Substitutions in an antibody Fv against a bacterial YciI family protein

The target was a bacterial YciI family protein, possibly just one domain of it: MISRHFLRLKEYTEKGKVILAGRTLNDDDTGFGIVIFEAENETSAKQFMKDDPAISEGMMEGTLFPYRVALMRE

The starting Fv, numbered sequentially along each chain, was: VH: EVQLVESGGGLVQPGGSLRLSCAASGYTSSFSSSNWVRQAPGKGLEWVGDIYPGKDIINYNQNFKDRFTISRDKSKNTAYLQMNSLRAEDTAVYYCAREAELDWGLYEIAYWGQGTLVTVSS VL: DIQMTQSPSSLSASVGDRVTITCRASESSSDTKYAVRNWFQQKPGKAPKLLIYSADKLESGVPSRFSGSGSGTDFTLTISSLQPEDFATYYCHQEYKSSIAFGQGTKVEIK

Predicted complex (target, then binder):
């Protein structure tokens, strides 16, 4: 499950749809992942998130936020 | 490193029940599935099912779903395989196996126990 | 339900030979690109040991004579120069969606 989730994110990062993907490193139950990605509209963004194996198979819950990248390193 | 110890194997009559345990020691991630894999004498490996400890997500090989139940005890870091309505063809060594993070984001079955023998015979 | 078929089921080879074992999934879906593909070695009386993960990555401590390749429904394990300690049964393994399957095994005998 988690390997399939990672491989999918890796591909979409290589294609440019995913800007950044990562997770917190704390060892407790408060850890979370962040995926920043581009989509045409809210519906397609929800579908992209729902297609993640970690979400569709119940390991993770996804919450979608509209987000603007203000600063990023070159 | 993770150490896995299976227990609960033995001789049981057809139609009987048996509960196997897999005790894990060492650090295990909530993303690391606990797997049951069996091997009949002289035969290949057959996946029985898995459980993900964080959410208790359980998956079964369809051949066993109606007779076998996977569970765990979070406080003991122990997974269980409850086997009911046992048949002669269920005679096998039963292994537990756990995933490890072998590379960033890649979790694969890397830790195996020694196995516990289940014999279903009259 | 996914079935994995290995070819050959058994083989006998000499020390120094190149050995190739092929694994095929019985069903292919349009998104098998993200399937997990592993190879395991098992010696008599022992638990299986992971050799290759993610189709082509060597597990720590595995000799470089072992290699894996392939994607989709077909993937292979190659032993470039067979050694006496390589006699064992080899299993391919796939995770696709929430389904996990092992191949039937390939027994390698050394002469």
């Amino acid at each position: 499950m988690i390997s399939r989730h990672f491989l999918r994110l890796k591909e979409y990062t290589e294609k440019g749809k995913v800007i950044l993907a990562g997770r917190t490193l704390n060892d407790d139950d408060t850890g979370f992942g962040i995926v920043i990605f581009e989509a045409e509209n809210e519906t397609s963004a929800k579908q992209f998130m729902k297609d993640d194996p970690a979400i569709s198979e119940g390991m993770m819950e996804g919450t979608l936020f509209p987000y603007r990248v203000a600063l990023m390193r070159e | 490193e993770v150490q896995l110890v299976e227990s609960g194997g033995g001789l049981v009559q057809p139609g009987g029940s048996l509960r196997l345990s897999c005790a894990a020691s060492g650090y295990t991630s909530s993303f690391s599935s606990s797997n049951w894999v069996r091997q009949a004498p002289g035969k290949g490996l057959e996946w029985v099912g898995d459980i993900y400890p964080g959410k208790d997500i359980i998956n079964y090989n369809q051949n066993f779903k109606d007779r076998f139940t996977i569970s765990r005890d979070k406080s003991k870091n122990t997974a269980y395989l409850q086997m009911n309505s046992l048949r002669a063809e269920d005679t096998a060594v039963y292994y537990c196996a756990r995933e490890a993070e072998l590379d960033w984001g890649l979790y694969e079955i890397a830790y195996w126990g020694q196995g516990t023998l289940v014999t279903v015979s009259s | 339900d996914i079935q994995m078929t290995q070819s050959p089921s058994s083989l006998s080879a000499s020390v120094g030979d190149r050995v190739t074992i092929t694994c095929r999934a019985s069903e292919s879906s349009s998104d098998t690109k993200y399937a997990v593909r592993n190879w395991f070695q098992q010696k008599p009386g022992k638990a299986p040991k992971l050799l290759i993960y993610s189709a082509d990555k060597l597990e720590s401590g595995v000799p470089s004579r072992f290699s894996g390749s392939g994607s989709g429904t077909d993937f292979t394990l190659t032993i470039s120069s067979l050694q006496p300690e390589d006699f064992a049964t080899y299993y391919c393994h796939q995770e696709y969606k929430s389904s996990i399957a092992f191949g039937q095994g390939t027994k390698v005998e050394i002469k």

Nothing was measured in a lab, so every structure and outcome here was a computed prediction.

The first candidate changed heavy glycine 105 to aspartate, light tyrosine 34 to isoleucine and light glutamate 95 to phenylalanine. Gly105 had only grazed the target, Tyr34 lay against target Leu7 and Arg8 and hydrogen-bonded to Glu11, and Glu95 held target Arg4 and the Met1 backbone. Built from the starting Fv, which served as the initial reference, it was predicted to be the weaker binder. The complex could not be placed reliably, though losing those polar contacts was a plausible cause.

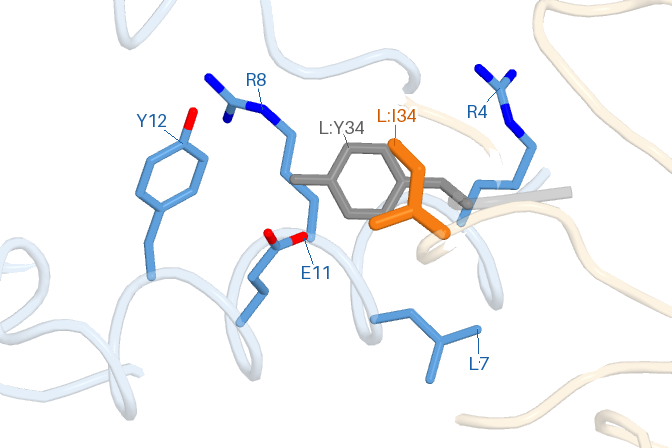
Light tyrosine 34 to isoleucine, with the old side chain gray, the new one orange, and target Arg4, Leu7, Arg8, Glu11 and Tyr12 blue. These views use one predicted model apiece and draw its polar contacts as dashes; some don't hold up in repeat predictions, and the text doesn't count them.

Heavy leucine 106 to methionine altered a residue resting on target Ser3, Phe6 and Leu7. The computed effect on binding was neutral, and it was not kept. Methionine covered the same helical patch, suggesting that either hydrophobic side chain fitted. Elsewhere, heavy Lys55 gained a salt bridge to target Glu61 while heavy Trp104 lost its packing.

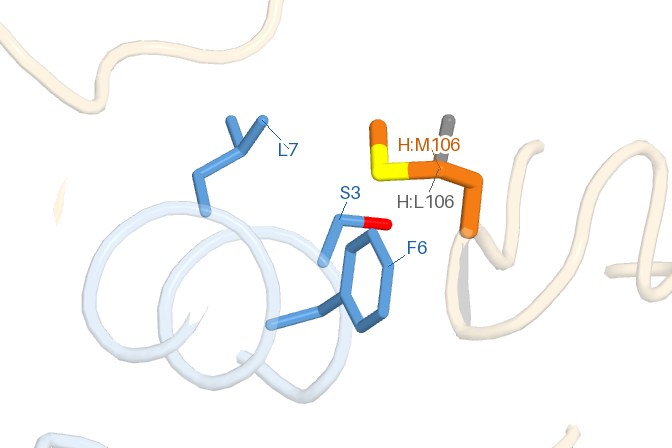
Heavy leucine 106 to methionine, with target Ser3, Phe6 and Leu7.

Heavy tryptophan 104 to isoleucine came with light alanine 55 to valine and light tyrosine 96 to leucine. Only the tryptophan had substantial contacts, with target Arg23 and Leu25. Predicted binding went up, and this became the reference. Ile104 merely brushed target Phe6 and neither light substitution added anything visible, so the contacts did not explain the gain.

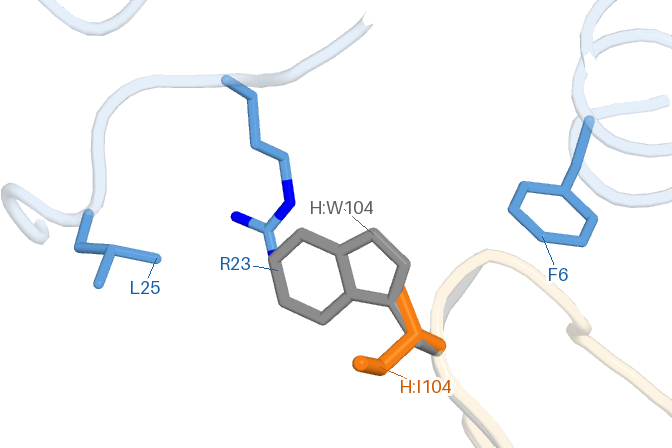
Heavy tryptophan 104 to isoleucine, with target Phe6, Arg23 and Leu25.

The next candidate paired heavy glycine 105 to alanine, near target Phe6, with light tyrosine 34 to isoleucine, at target Leu7, Arg8 and Glu11. Its modelled grip neither tightened nor loosened, and the reference stayed. Ala105 settled against Phe6, while Ile34 kept only Arg8. The added methyl group may have offset the loss of tyrosine's ring and hydrogen bond.

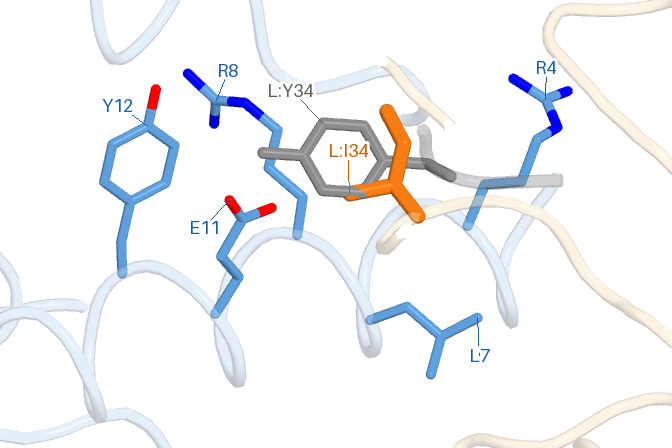
Light tyrosine 34 to isoleucine, with target Leu7, Arg8 and Glu11.

Three heavy substitutions followed: phenylalanine 31 to valine, tyrosine 52 to glutamine and glycine 105 to glutamate. Between them the rings had covered target Met1, Ile2, Met59 and Met60, while the glycine hardly made contact. This candidate was predicted to bind worse than the reference. The pose shifted and Glu105 formed a salt bridge with target Arg23, but Val31 scarcely reached the target and Gln52 kept only Met59. The new charge pair probably could not repay the lost hydrophobic packing.

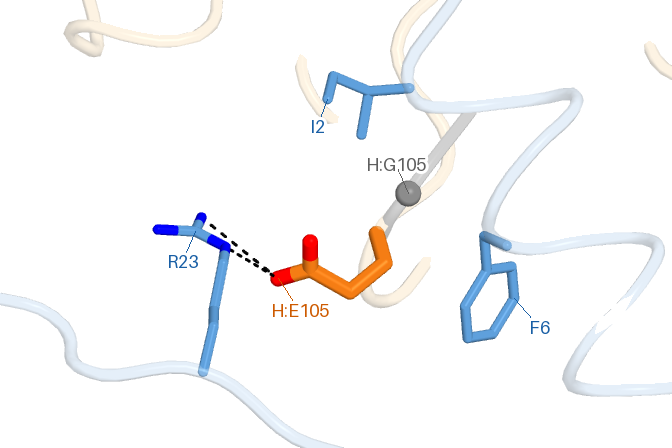
Heavy glycine 105 to glutamate, with target Ile2, Phe6 and Arg23.

Heavy lysine 55 to arginine replaced a side chain leaning on target Met59. Compared with the reference, it was modelled as the weaker binder. Yet arginine hydrogen-bonded to the backbone of target Gly58 and Met59 and formed a salt bridge with Glu61. Heavy Ile57 did lose target Met1, but the contacts gave no clear explanation.

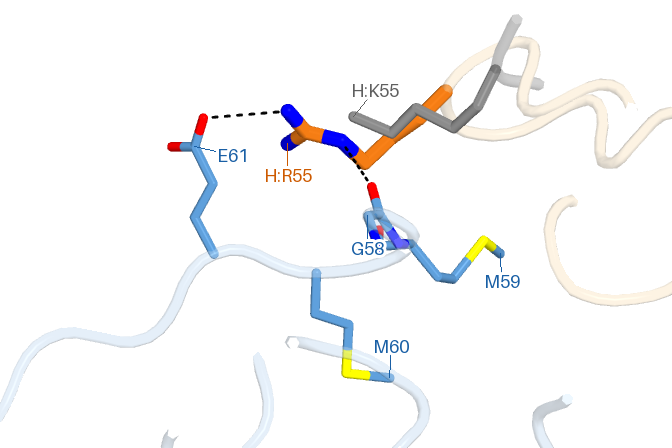
Heavy lysine 55 to arginine, with target Gly58, Met59, Met60 and Glu61.

Heavy serine 30 to arginine, heavy tyrosine 52 to phenylalanine and light serine 98 to asparagine were evaluated together. Both serines had been peripheral, while Tyr52 sat on target Met1 and Met59 and hydrogen-bonded to the Met1 backbone. The prediction was favorable, and all three entered the reference. Phe52 lost that bond but added target Ile2, Arg30 lay near the like-charged target Arg23, and Asn98 had no lasting contact. Nearby, heavy Tyr27 gained a hydrogen bond to target Asp27, and heavy Phe31 traded target Ile2 and Met59 for Arg23. A plain ring may have suited the hydrophobic patch better, though no substitution was tested alone.

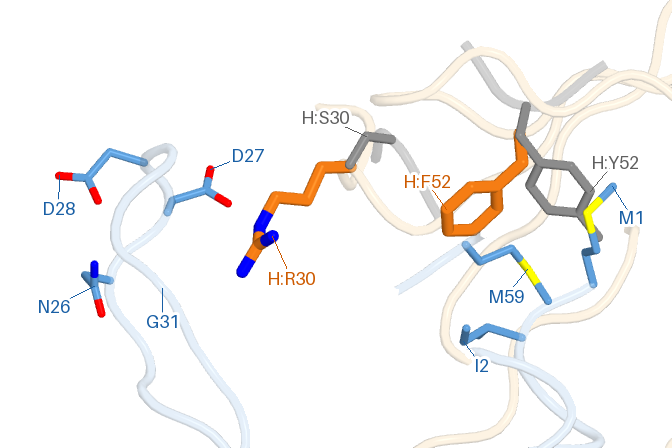
Heavy tyrosine 52 to phenylalanine and serine 30 to arginine, with target Met1, Ile2, Asp27, Asp28 and Met59.

Next came heavy lysine 55 to tryptophan, light leucine 96 to isoleucine and light asparagine 98 to serine. Lys55 by then formed a salt bridge with target Glu61, and the light residues had little or no contact. Predicted binding went down. Trp55 lay against target Met59 and Glu61 and hydrogen-bonded to the Met59 backbone, while heavy Ile57 lost Met59. The missing charge or the extra bulk may have been responsible.

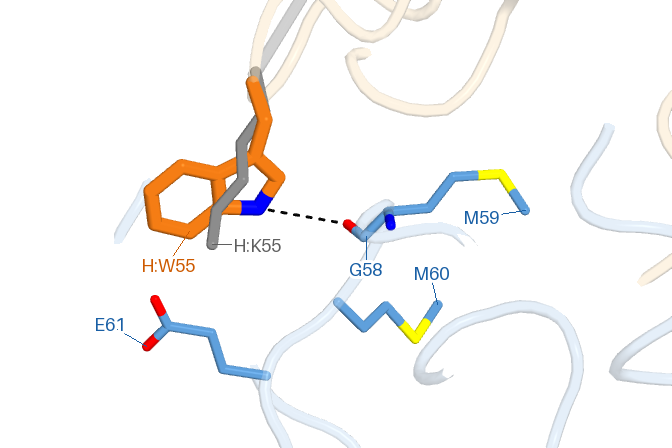
Heavy lysine 55 to tryptophan, with target Gly58, Met59, Met60 and Glu61.

Heavy phenylalanine 52 to isoleucine and heavy lysine 55 to histidine changed the ring on target Met1, Ile2 and Met59 and the charged partner of target Glu61. The modelled grip loosened. Ile52 no longer reached Ile2, His55 touched Glu61 without a salt bridge, and heavy Ser33, Asp50 and Glu99 lost contacts with Met1. A poorer enclosure of Met1 and the lost charge pair could both have contributed.

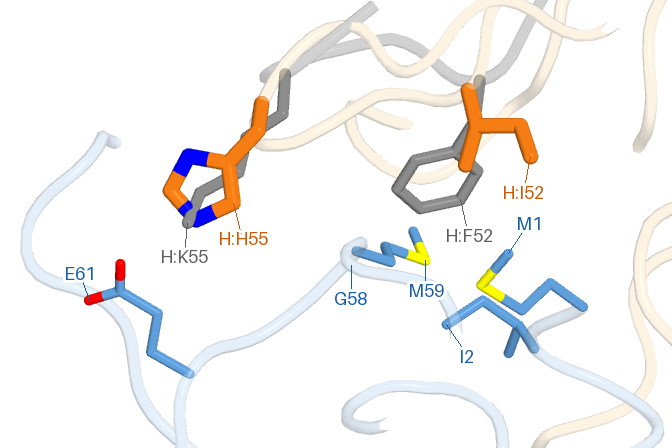
Heavy phenylalanine 52 to isoleucine and lysine 55 to histidine, with target Met1, Ile2, Met59 and Glu61.

Heavy phenylalanine 31 to methionine was combined with light valine 36 to isoleucine. Phe31 had rested on target Arg23 and Met60, and Val36 skimmed target Ser3, Arg4 and Leu7. The candidate was predicted to bind as well as the reference, which was retained. Met31 moved to target Ile2, Ile36 pressed against Ser3 and Arg4, and heavy Arg30 paired with target Asp29. Gains and losses apparently balanced.

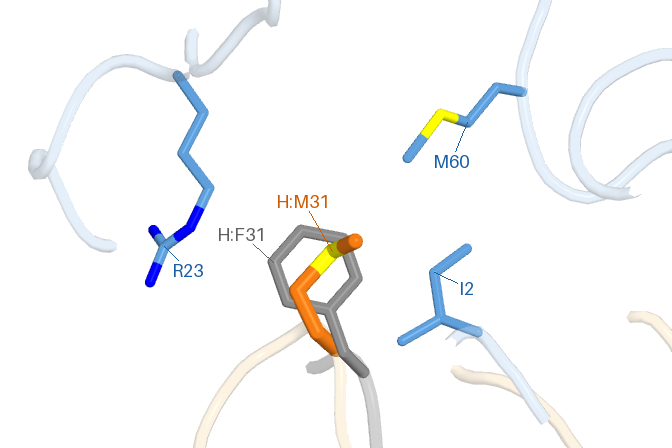
Heavy phenylalanine 31 to methionine, with target Ile2, Arg23 and Met60.

Another candidate carried heavy tyrosine 27 to arginine, heavy isoleucine 57 to lysine and light tyrosine 34 to serine. Tyr27 had hydrogen-bonded to target Asp27, Ile57 covered target Gly58 and Met59, and Tyr34 spanned target Arg4, Leu7, Arg8 and Glu11. It was computed to be a weaker binder than the reference. Lys57 kept its neighbors and added target Glu57, but Arg27 and Ser34 largely lost touch with the target. Removing the tyrosines seemed the likelier cause.

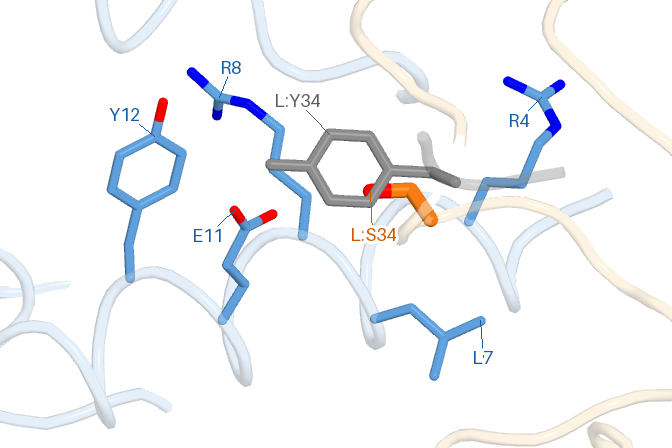
Light tyrosine 34 to serine, with target Arg4, Leu7, Arg8 and Glu11.

Heavy isoleucine 57 to valine, at target Gly58 and Met59, was evaluated with heavy leucine 106 to methionine, at target Phe6 and Leu7. The predicted effect was favorable, and both joined the reference. Val57 kept the same partners and Met106 added target Ser3. Methionine alone had been neutral earlier, so the gain may have depended on the smaller valine or on the changed background.

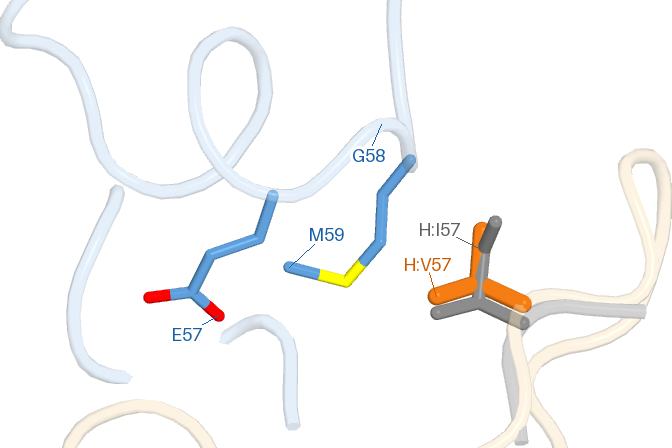
Heavy isoleucine 57 to valine, with target Glu57, Gly58 and Met59.

Heavy phenylalanine 31 to leucine came with heavy asparagine 59 to glycine and light asparagine 98 to serine. Phe31 had touched target Arg23 and Met60, while both asparagines were marginal. Predicted binding stayed put, as did the reference. Leu31 kept only Arg23, but light Glu95 formed a salt bridge with target Arg4 and heavy Arg30 hydrogen-bonded to the target Asp28 backbone, perhaps compensating.

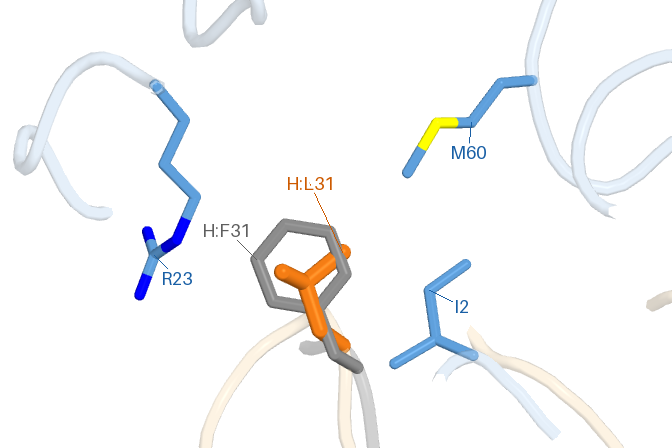
Heavy phenylalanine 31 to leucine, with target Ile2, Arg23 and Met60.

Heavy phenylalanine 52 to isoleucine was then paired with light glutamate 95 to tryptophan. Phe52 had covered target Met1, Ile2 and Met59, and Glu95 hydrogen-bonded to the Met1 backbone. The modelled grip loosened sharply. No dependable pose emerged, so contacts could not be read. Removing one ring beside Met1 while putting another in place of a carboxylate may have disrupted that site.

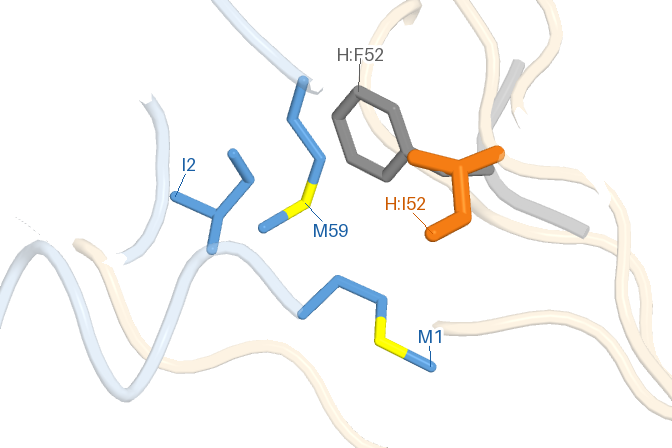
Heavy phenylalanine 52 to isoleucine, with target Met1, Ile2 and Met59.

Heavy leucine 102 to valine changed a CDR-H3 residue with no persistent target contact. The candidate was predicted to bind better than the reference and replaced it. Val102 also stayed clear of the target, and light Glu95 lost its hydrogen bond to target Met1. Contacts did not explain the gain, though an effect on loop shape was possible.

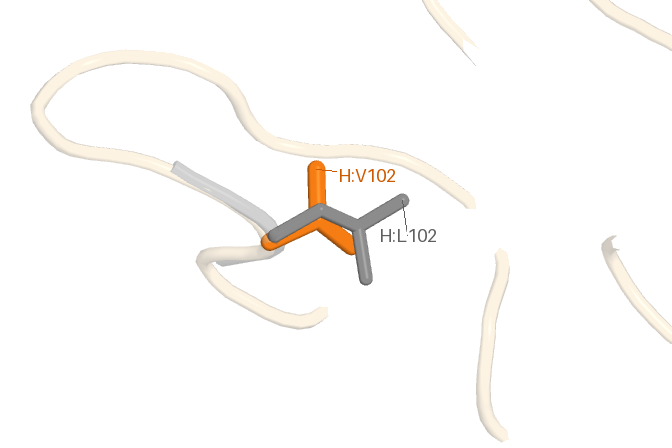
Heavy leucine 102 to valine, with no target residue close enough to draw.

That candidate was the best overall, predicted to bind far better than the start, with moderate confidence in its interface. It carried heavy Arg30, Phe52, Val57, Val102, Ile104 and Met106, plus light Val55, Leu96 and Asn98.

Its sequence was: VH: EVQLVESGGGLVQPGGSLRLSCAASGYTSRFSSSNWVRQAPGKGLEWVGDIFPGKDVINYNQNFKDRFTISRDKSKNTAYLQMNSLRAEDTAVYYCAREAEVDIGMYEIAYWGQGTLVTVSS VL: DIQMTQSPSSLSASVGDRVTITCRASESSSDTKYAVRNWFQQKPGKAPKLLIYSVDKLESGVPSRFSGSGSGTDFTLTISSLQPEDFATYYCHQELKNSIAFGQGTKVEIK

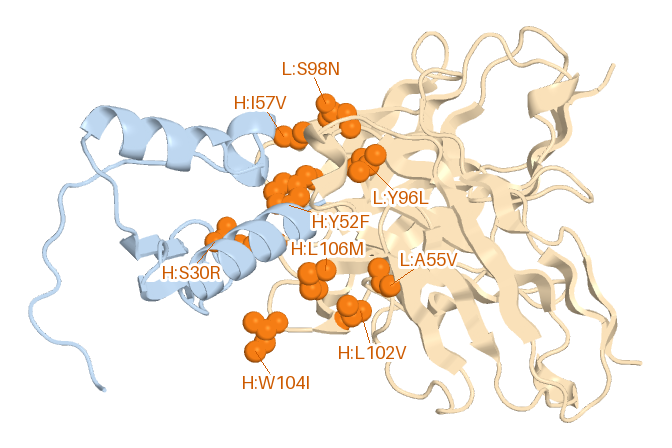
The final complex, with the target pale blue, the binder pale orange and side chains that differ from the start as orange spheres.

Overall, the predictions favored hydrophobic cover on two target patches. Met1, Ile2 and the Gly58 to Met60 loop took phenylalanine at heavy 52, valine at heavy 57 and a sizeable nonpolar residue at heavy 31, where methionine and leucine were tolerated in combinations. The helix face at Ser3, Phe6 and Leu7 took heavy Ile104 and Met106.

Around those patches, the favored design kept polar partners: heavy Lys55 for target Glu61, heavy Tyr27 for target Asp27, heavy Tyr107 and Glu108 for target Ser3, and light Lys33 and Tyr34 for target Glu11. The predictions disfavored every candidate that replaced heavy Lys55, even with arginine alone. They also disfavored candidates with a nonaromatic residue at heavy 52, an acid at heavy 105 or an aromatic in place of light Glu95, although those substitutions were only seen alongside others.